Biochemist: The target is ribosome modulation factor from Pseudomonas: MAVDLPIPAPSGFDCWNRSLQGAFKKGVLAFLDGKPVSDCPYRDKRKDDGRLSWSRSYITAWHSGYQHCQRQQEAASE

The starting antibody Fv, with heavy (H:) and light (L:) chains each numbered sequentially, is: VH: DVQLQESGPSLVKPSQTLSLTCSVTGDPDRYDRWSWIRKFPGNRLEYMGYVSSSGYPSYNPSLKSRISITRDTSKNQYYLDLNSVTTEDTATYYCANFSGSYWGQGTLVTVSA VL: DIVLTQSPATLSVTPGNSVSLSCRASQSVGGFLHWYQQKSHESPRLLIKAGNILQSGIPSRFSGSGSGTDFTLSINSVETEDFGMYFCQQIAGSLFTFGGGTKLEIK

Structural biologist: Every structure and binding outcome here is predicted by computation, and none is measured.

Biochemist: The first step is H:p.Tyr31Ala, in CDR-H1, where the tyrosine rests against target Lys35. Does predicted binding go up, go down, or stay flat?

Structural biologist: Down, a long way. The variant has no reliable pose, so its contacts can't be read. The ring probably supports the lysine's long aliphatic stem, which a methyl cannot do. The starting design remains the reference, our best so far.

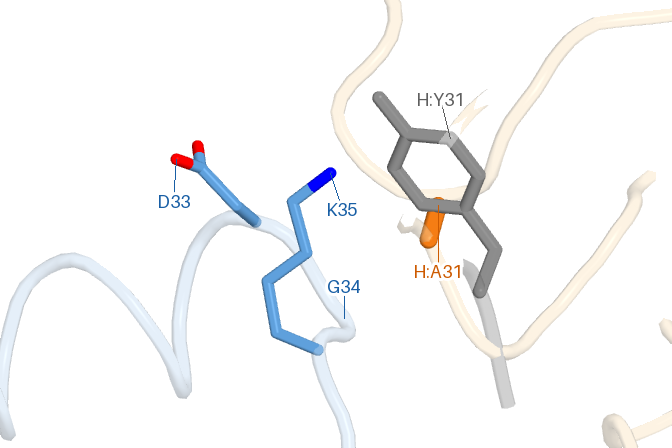
H:p.Tyr31Ala near target Asp33, Gly34 and Lys35, with the old side chain gray, the new one orange and target residues blue. In every panel, a dashed line is a polar contact in that particular model; the text follows the consensus of the predictions, so the two can differ.

Biochemist: H:Arg33, in the same loop, lies against target Phe31. Any predicted binding penalty from H:p.Arg33Gly?

Structural biologist: Yes, a heavy one, and again the model cannot place the antibody with confidence. Glycine removes the side chain that meets the aromatic residue and may also loosen the loop. Arginine stays.

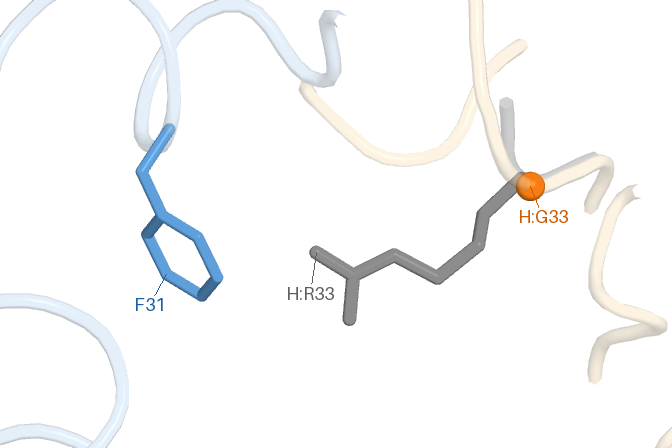
H:p.Arg33Gly with target Phe31.

Biochemist: L:Phe32 in CDR-L1 contacts target Ile7, Leu32, Cys69, Gln72 and Gln73. Say we engineer in L:p.Phe32Met. Gain, loss, or no real change in predicted binding?

Structural biologist: A gain, and this becomes the reference. Methionine nestles against target Pro6, Ile7 and Leu32. L:Gly31 gains a backbone hydrogen bond to target Pro6, L:Ile53 shifts from that proline to target Leu29, and L:Gly93 loses its backbone-to-backbone bond with target Gln73. A flexible chain may let this hydrophobic patch seat better than a rigid ring does.

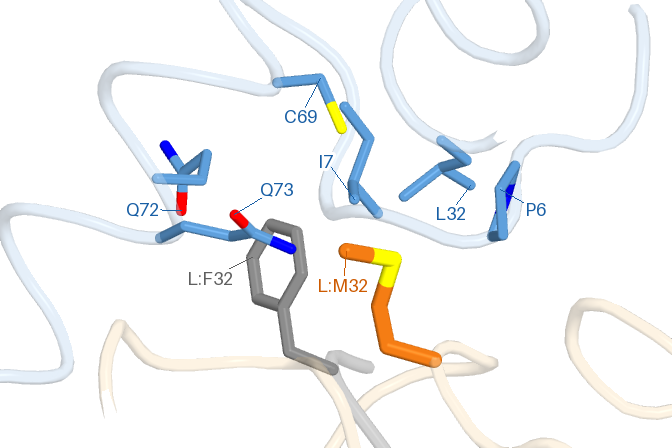
L:p.Phe32Met among target Pro6, Ile7, Leu32, Cys69, Gln72 and Gln73.

Biochemist: H:Phe98 in CDR-H3 sits on target Leu32 and Gly34. Evaluate H:p.Phe98Tyr: is the modelled binder better, worse, or equivalent?

Structural biologist: Better. The ring keeps both contacts and now hydrogen-bonds to target Gln73. The added hydroxyl likely explains the improvement, since it finds a polar partner without sacrificing packing. Tyrosine joins the reference.

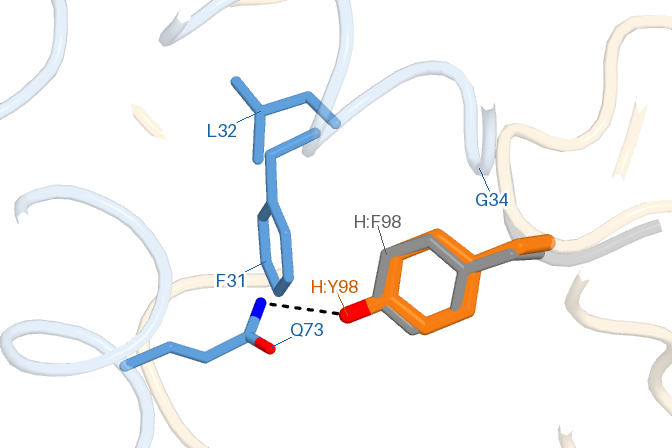
H:p.Phe98Tyr with target Phe31, Leu32, Gly34 and Gln73.

Biochemist: H:Asp32 in CDR-H1 bonds backbone to backbone with target Gly34 and leans on target Pro36. Judge H:p.Asp32Tyr: does predicted binding drop?

Structural biologist: Yes, it drops, so aspartate stays. Tyrosine preserves both interactions, while H:Arg33 trades its packing on target Gly34 for a backbone hydrogen bond there. That small rearrangement doesn't clearly account for the loss.

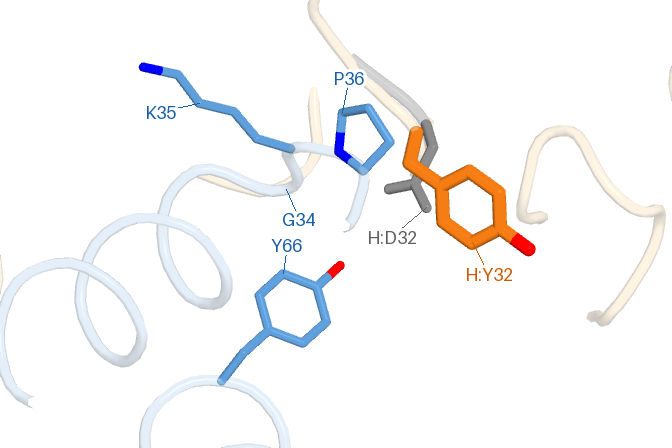
H:p.Asp32Tyr beside target Gly34, Lys35, Pro36 and Tyr66.

Biochemist: L:Ala92 in CDR-L3 only grazes target Gln72, Gln73 and Ala76. Up, down, or flat for predicted binding with L:p.Ala92Leu?

Structural biologist: Up. Leucine settles against Ala76 on the target helix. The longer nonpolar side chain seems to bridge a gap that alanine leaves open, and it goes into the reference.

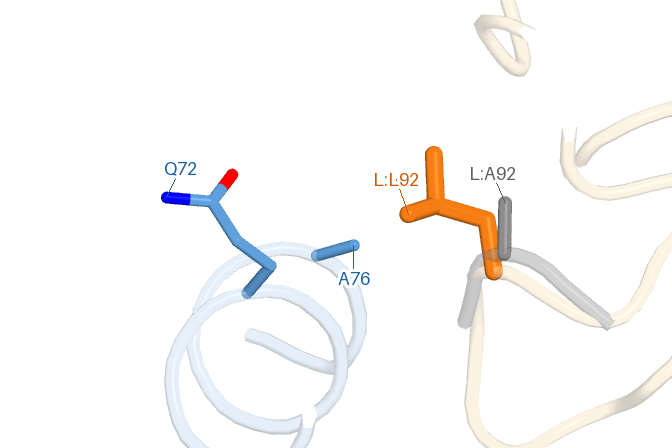
L:p.Ala92Leu with target Gln72 and Ala76.

Biochemist: Further along that loop, L:Ser94 hydrogen-bonds to target Ser77 through both backbone and side chain. Is a binding penalty expected from L:p.Ser94Arg?

Structural biologist: Yes, a penalty. Arginine keeps the backbone bond, but its side chain merely rests on target Ser77. L:Ile91 also comes off target Leu32, and L:Phe96 off target Gln73. A short hydroxyl-bearing side chain appears to position this loop better, so we keep serine.

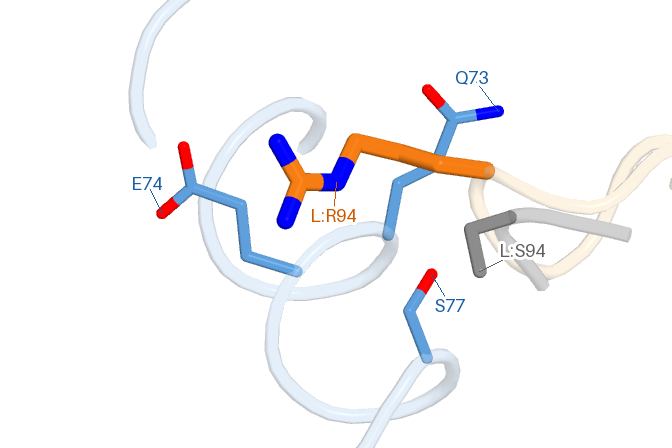
L:p.Ser94Arg near target Gln73, Glu74 and Ser77.

Biochemist: Now H:p.Asp32Tyr comes up again, this time with L:Leu92 present. The aspartate still engages target Gly34 and Pro36. Predicted gain, loss, or no real change?

Structural biologist: Loss, and the reference stands. Tyrosine again keeps the local contacts, and H:Arg33 makes the same trade at target Gly34. Here that arginine also loses hydrogen bonds to target Tyr66 and the backbone of target Lys35. The bulky ring may be disturbing its neighbour.

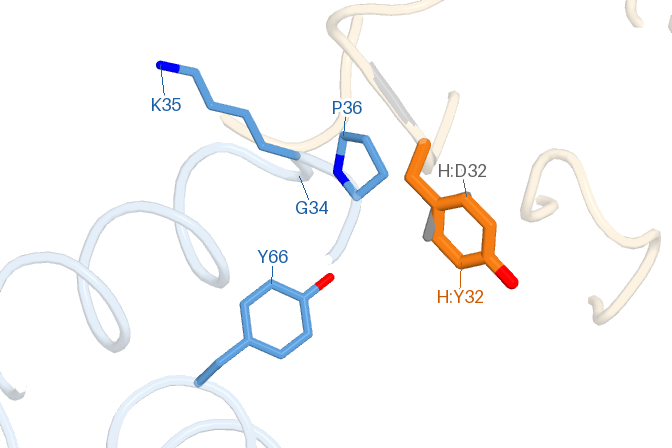
H:p.Asp32Tyr, with target Gly34, Lys35, Pro36 and Tyr66 drawn.

Biochemist: In the current reference, L:Met32 touches target Pro6, Ile7, Leu32 and Gln73. Does L:p.Met32Leu make a better, worse, or equivalent binder in the model?

Structural biologist: A worse one. Leucine holds the three hydrophobic partners but misses target Gln73, and the contacts of L:Ile91 with target Leu32 and L:Phe96 with target Gln73 disappear. Methionine stays. Since it outdoes both phenylalanine and leucine, its slender, unbranched shape probably matters as well as its hydrophobicity.

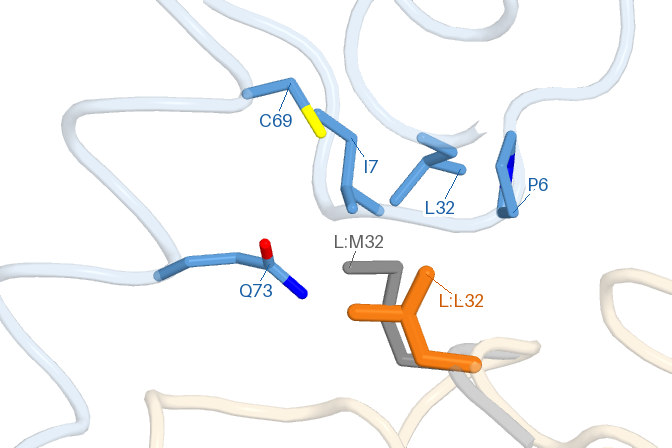
L:p.Met32Leu among target Pro6, Ile7, Leu32, Cys69 and Gln73.

Biochemist: L:Ala50 in CDR-L2 now lies against target Pro6. Judge L:p.Ala50Trp: is binding expected to drop?

Structural biologist: Yes, steeply. Tryptophan reaches target Leu29 and Leu32, but L:Ile53 and L:Ile91 lose their respective holds on those residues, and L:Leu92 leaves target Ala76. The indole seems to wedge into a surface that its neighbours already cover. Alanine remains.

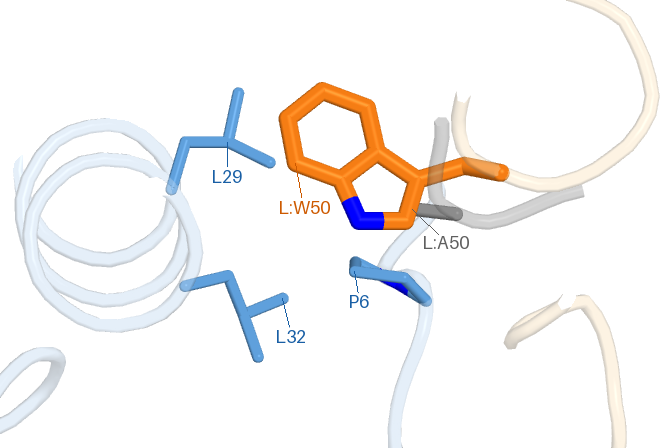
L:p.Ala50Trp with target Pro6, Leu29 and Leu32.

Biochemist: L:Ile91 in CDR-L3 contacts target Leu32, and its backbone hydrogen-bonds to target Gln73. Does L:p.Ile91Val send predicted binding up or down, or leave it flat?

Structural biologist: About flat. Valine retains both interactions. L:His34 picks up a contact with target Leu32, while L:Phe96 loses its contact with target Gln73. Either beta-branched hydrophobe appears to serve, and the reference keeps isoleucine.

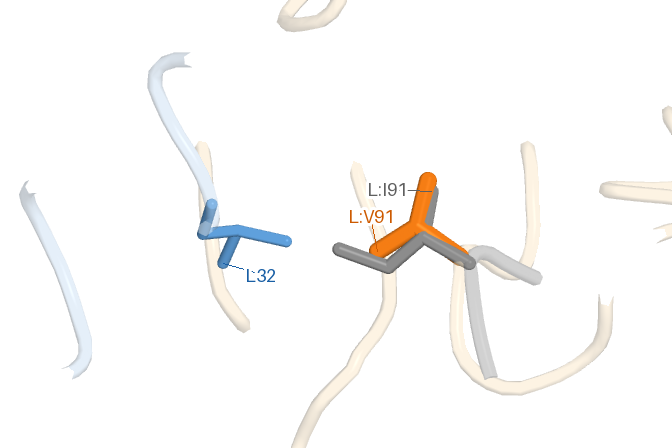
L:p.Ile91Val beside target Leu32.

Biochemist: Next door, L:Leu92 sits on target Ala76. Any predicted penalty from L:p.Leu92Pro?

Structural biologist: Yes, a large one. Proline only brushes target Gln73 and Ala76. L:Ile91 loses both of its interactions, and H:Arg33 its bond to target Tyr66. Besides lacking leucine's reach, proline constrains the backbone and probably reshapes CDR-L3. Leucine is retained.

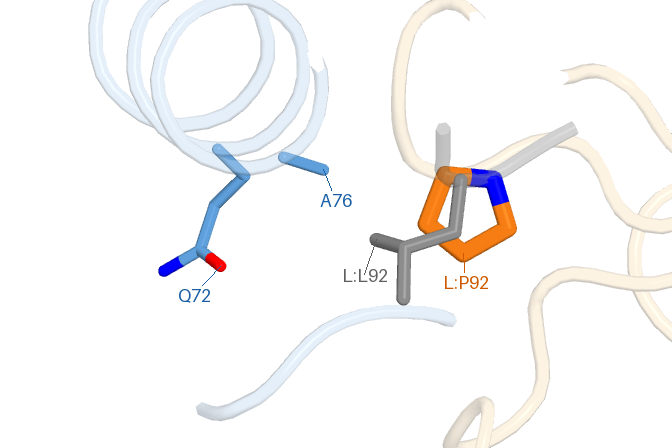
L:p.Leu92Pro near target Gln72 and Ala76.

Biochemist: H:Arg30 in CDR-H1 forms a salt bridge with target Asp39 but is also close to the positive target Lys35. Say we put in H:p.Arg30Asn. Gain, loss, or no real change in the prediction?

Structural biologist: No real change, so arginine stays. Asparagine just skims target Gly34, Lys35 and Pro36. Removing the charge takes away an attraction and a repulsion together, and the two may roughly cancel.

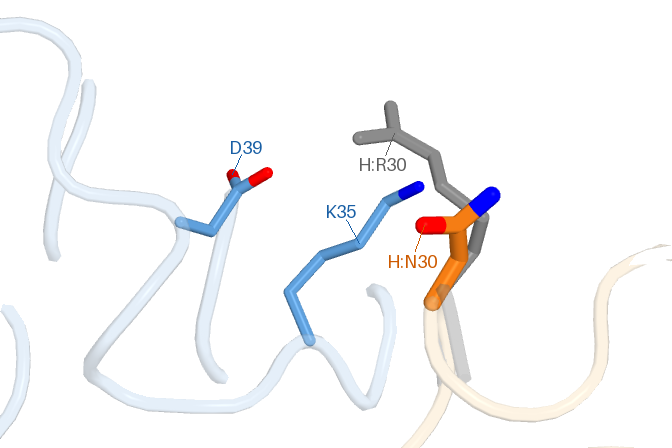
H:p.Arg30Asn with target Lys35 and Asp39.

Biochemist: Its neighbour H:Asp29 makes only glancing contact with target Pro36. Evaluate H:p.Asp29Ile: better, worse, or equivalent as modelled?

Structural biologist: Far worse. Isoleucine finds no lasting partner on the target. H:Tyr31 slides from target Lys35 to Pro36, and H:Asp32 loses its backbone bond to target Gly34. The aspartate, which we keep, may help shape CDR-H1, so a residue can matter while hardly meeting the target.

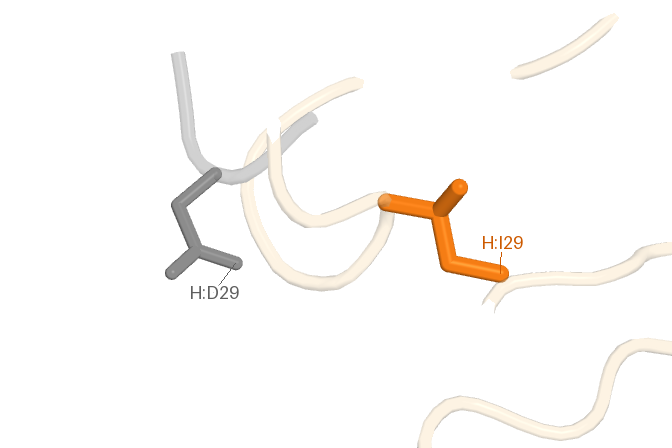
H:p.Asp29Ile, with the old binder laid onto the new pose and no target residue near enough to draw.

Biochemist: L:Phe96 in CDR-L3 presses against target Gln73. Does predicted binding drop with L:p.Phe96Met?

Structural biologist: Yes, it drops. Methionine makes no consistent target contact, and H:Arg33 loses its hydrogen bonds to target Tyr66 and the Lys35 backbone. The flat ring may both support the glutamine and brace the nearby heavy chain. Phenylalanine stays.

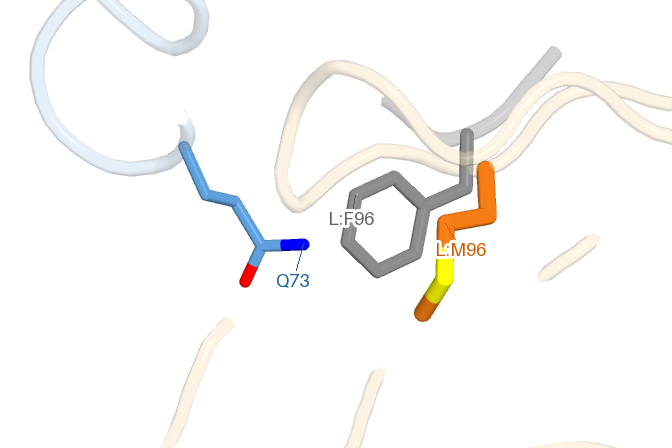
L:p.Phe96Met beside target Gln73.

Biochemist: H:Tyr31 still rests on target Lys35. With H:p.Tyr31Pro, is expected binding up, down, or flat?

Structural biologist: Down. Proline contacts target Pro36 instead. H:Asp32 loses its hold on target Gly34 and Pro36, and H:Arg33 its bond to the target's Lys35 backbone. Like alanine, proline offers the lysine no broad face, and it probably bends the loop too. We keep tyrosine.

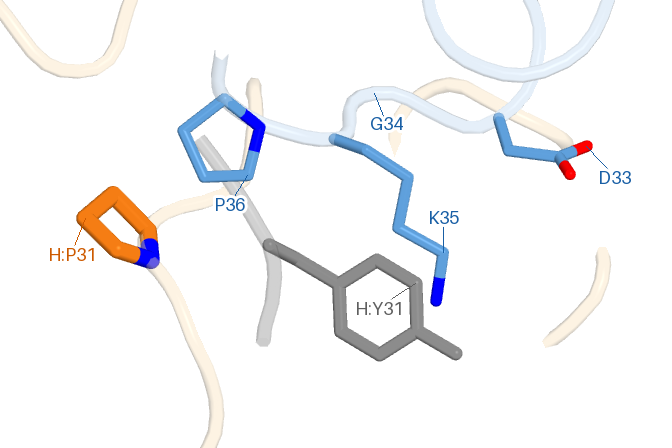
H:p.Tyr31Pro near target Asp33, Gly34, Lys35 and Pro36.

Biochemist: L:Lys49, a framework residue, forms a salt bridge with target Asp33. Does the model show a penalty for L:p.Lys49Asp?

Structural biologist: Yes, a severe one, so lysine stays. The new aspartate has no stable target contact, and L:Ile91 comes away from target Leu32. H:Ser99 gains a hydrogen bond to target Asp33, but that seems a poor exchange for losing an ion pair and putting a negative charge near another.

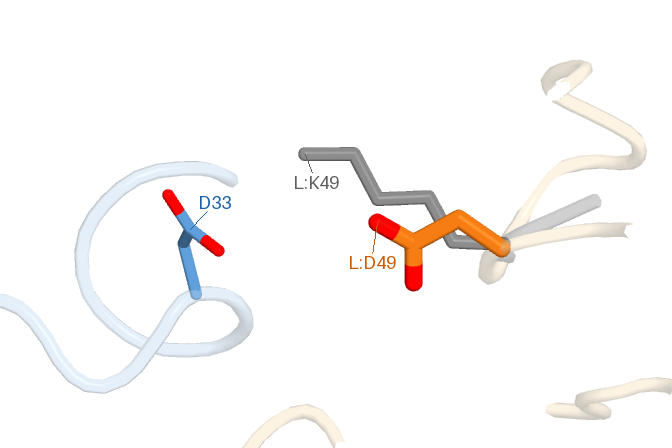
L:p.Lys49Asp with target Asp33.

Biochemist: L:Gly31 in CDR-L1 bonds backbone to backbone with target Pro6. Say we introduce L:p.Gly31Thr. Predicted gain, loss, or no real change?

Structural biologist: A large loss, and glycine stays. Threonine bonds to the backbone of target Pro6 through its side chain instead, while L:Ile53 loses target Leu29 and L:Ile91 loses target Leu32. Glycine likely permits a close approach that a branched side chain obstructs.

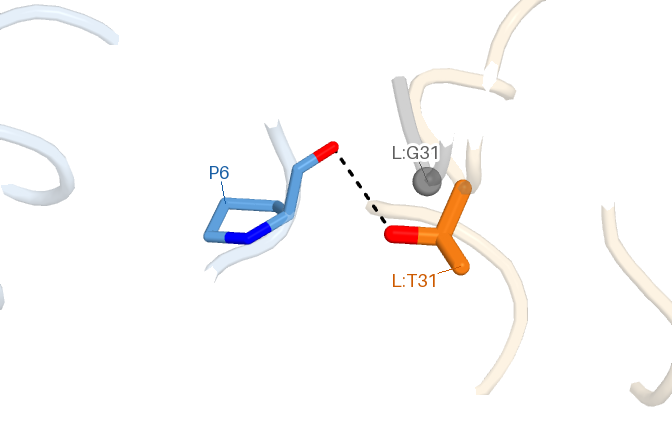
L:p.Gly31Thr beside target Pro6.

Biochemist: Which design comes out best overall?

Structural biologist: The one carrying L:p.Phe32Met, H:p.Phe98Tyr and L:p.Ala92Leu. It is predicted to bind far better than the start, with a confidently modelled interface. Its sequence is: VH: DVQLQESGPSLVKPSQTLSLTCSVTGDPDRYDRWSWIRKFPGNRLEYMGYVSSSGYPSYNPSLKSRISITRDTSKNQYYLDLNSVTTEDTATYYCANYSGSYWGQGTLVTVSA VL: DIVLTQSPATLSVTPGNSVSLSCRASQSVGGMLHWYQQKSHESPRLLIKAGNILQSGIPSRFSGSGSGTDFTLSINSVETEDFGMYFCQQILGSLFTFGGGTKLEIK

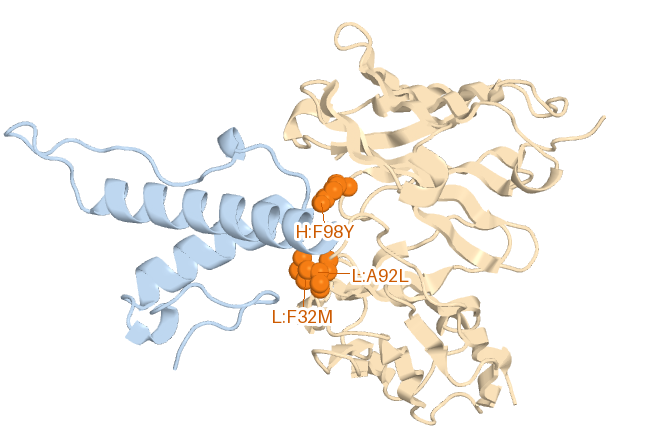
The whole final complex, with the target pale blue, the binder pale orange and the side chains that differ from the start as orange spheres.

Biochemist: So what does this target want from a binder?

Structural biologist: The predictions favor a well-fitted nonpolar cover over target Pro6, Ile7, Leu29 and Leu32. That means flexible methionine at L:32, a beta-branched hydrophobe at L:91, and L:Ile53 on target Leu29, with glycine at L:31 and alanine at L:50 leaving room for a close approach.

Along the target's C-terminal helix, they favor H:Tyr98 hydrogen-bonding to Gln73, the ring of L:Phe96 against that same glutamine, L:Leu92 reaching Ala76, and the small hydroxyl of L:Ser94 meeting Ser77.

Target Asp33 calls for the positive charge of L:Lys49. Around the target's Gly34 to Pro36 loop, the predictions favor an aromatic face at H:31, aspartates at H:29 and H:32, and arginine at H:33, which also reaches target Phe31 and Tyr66. H:30 is more forgiving, accepting arginine or asparagine.

The substitutions to avoid, on these predictions, are added bulk at L:31, L:50, L:94 or H:32, proline at H:31 or L:92, stripping the side chain from H:31 or H:33, isoleucine at H:29, and an acid facing target Asp33.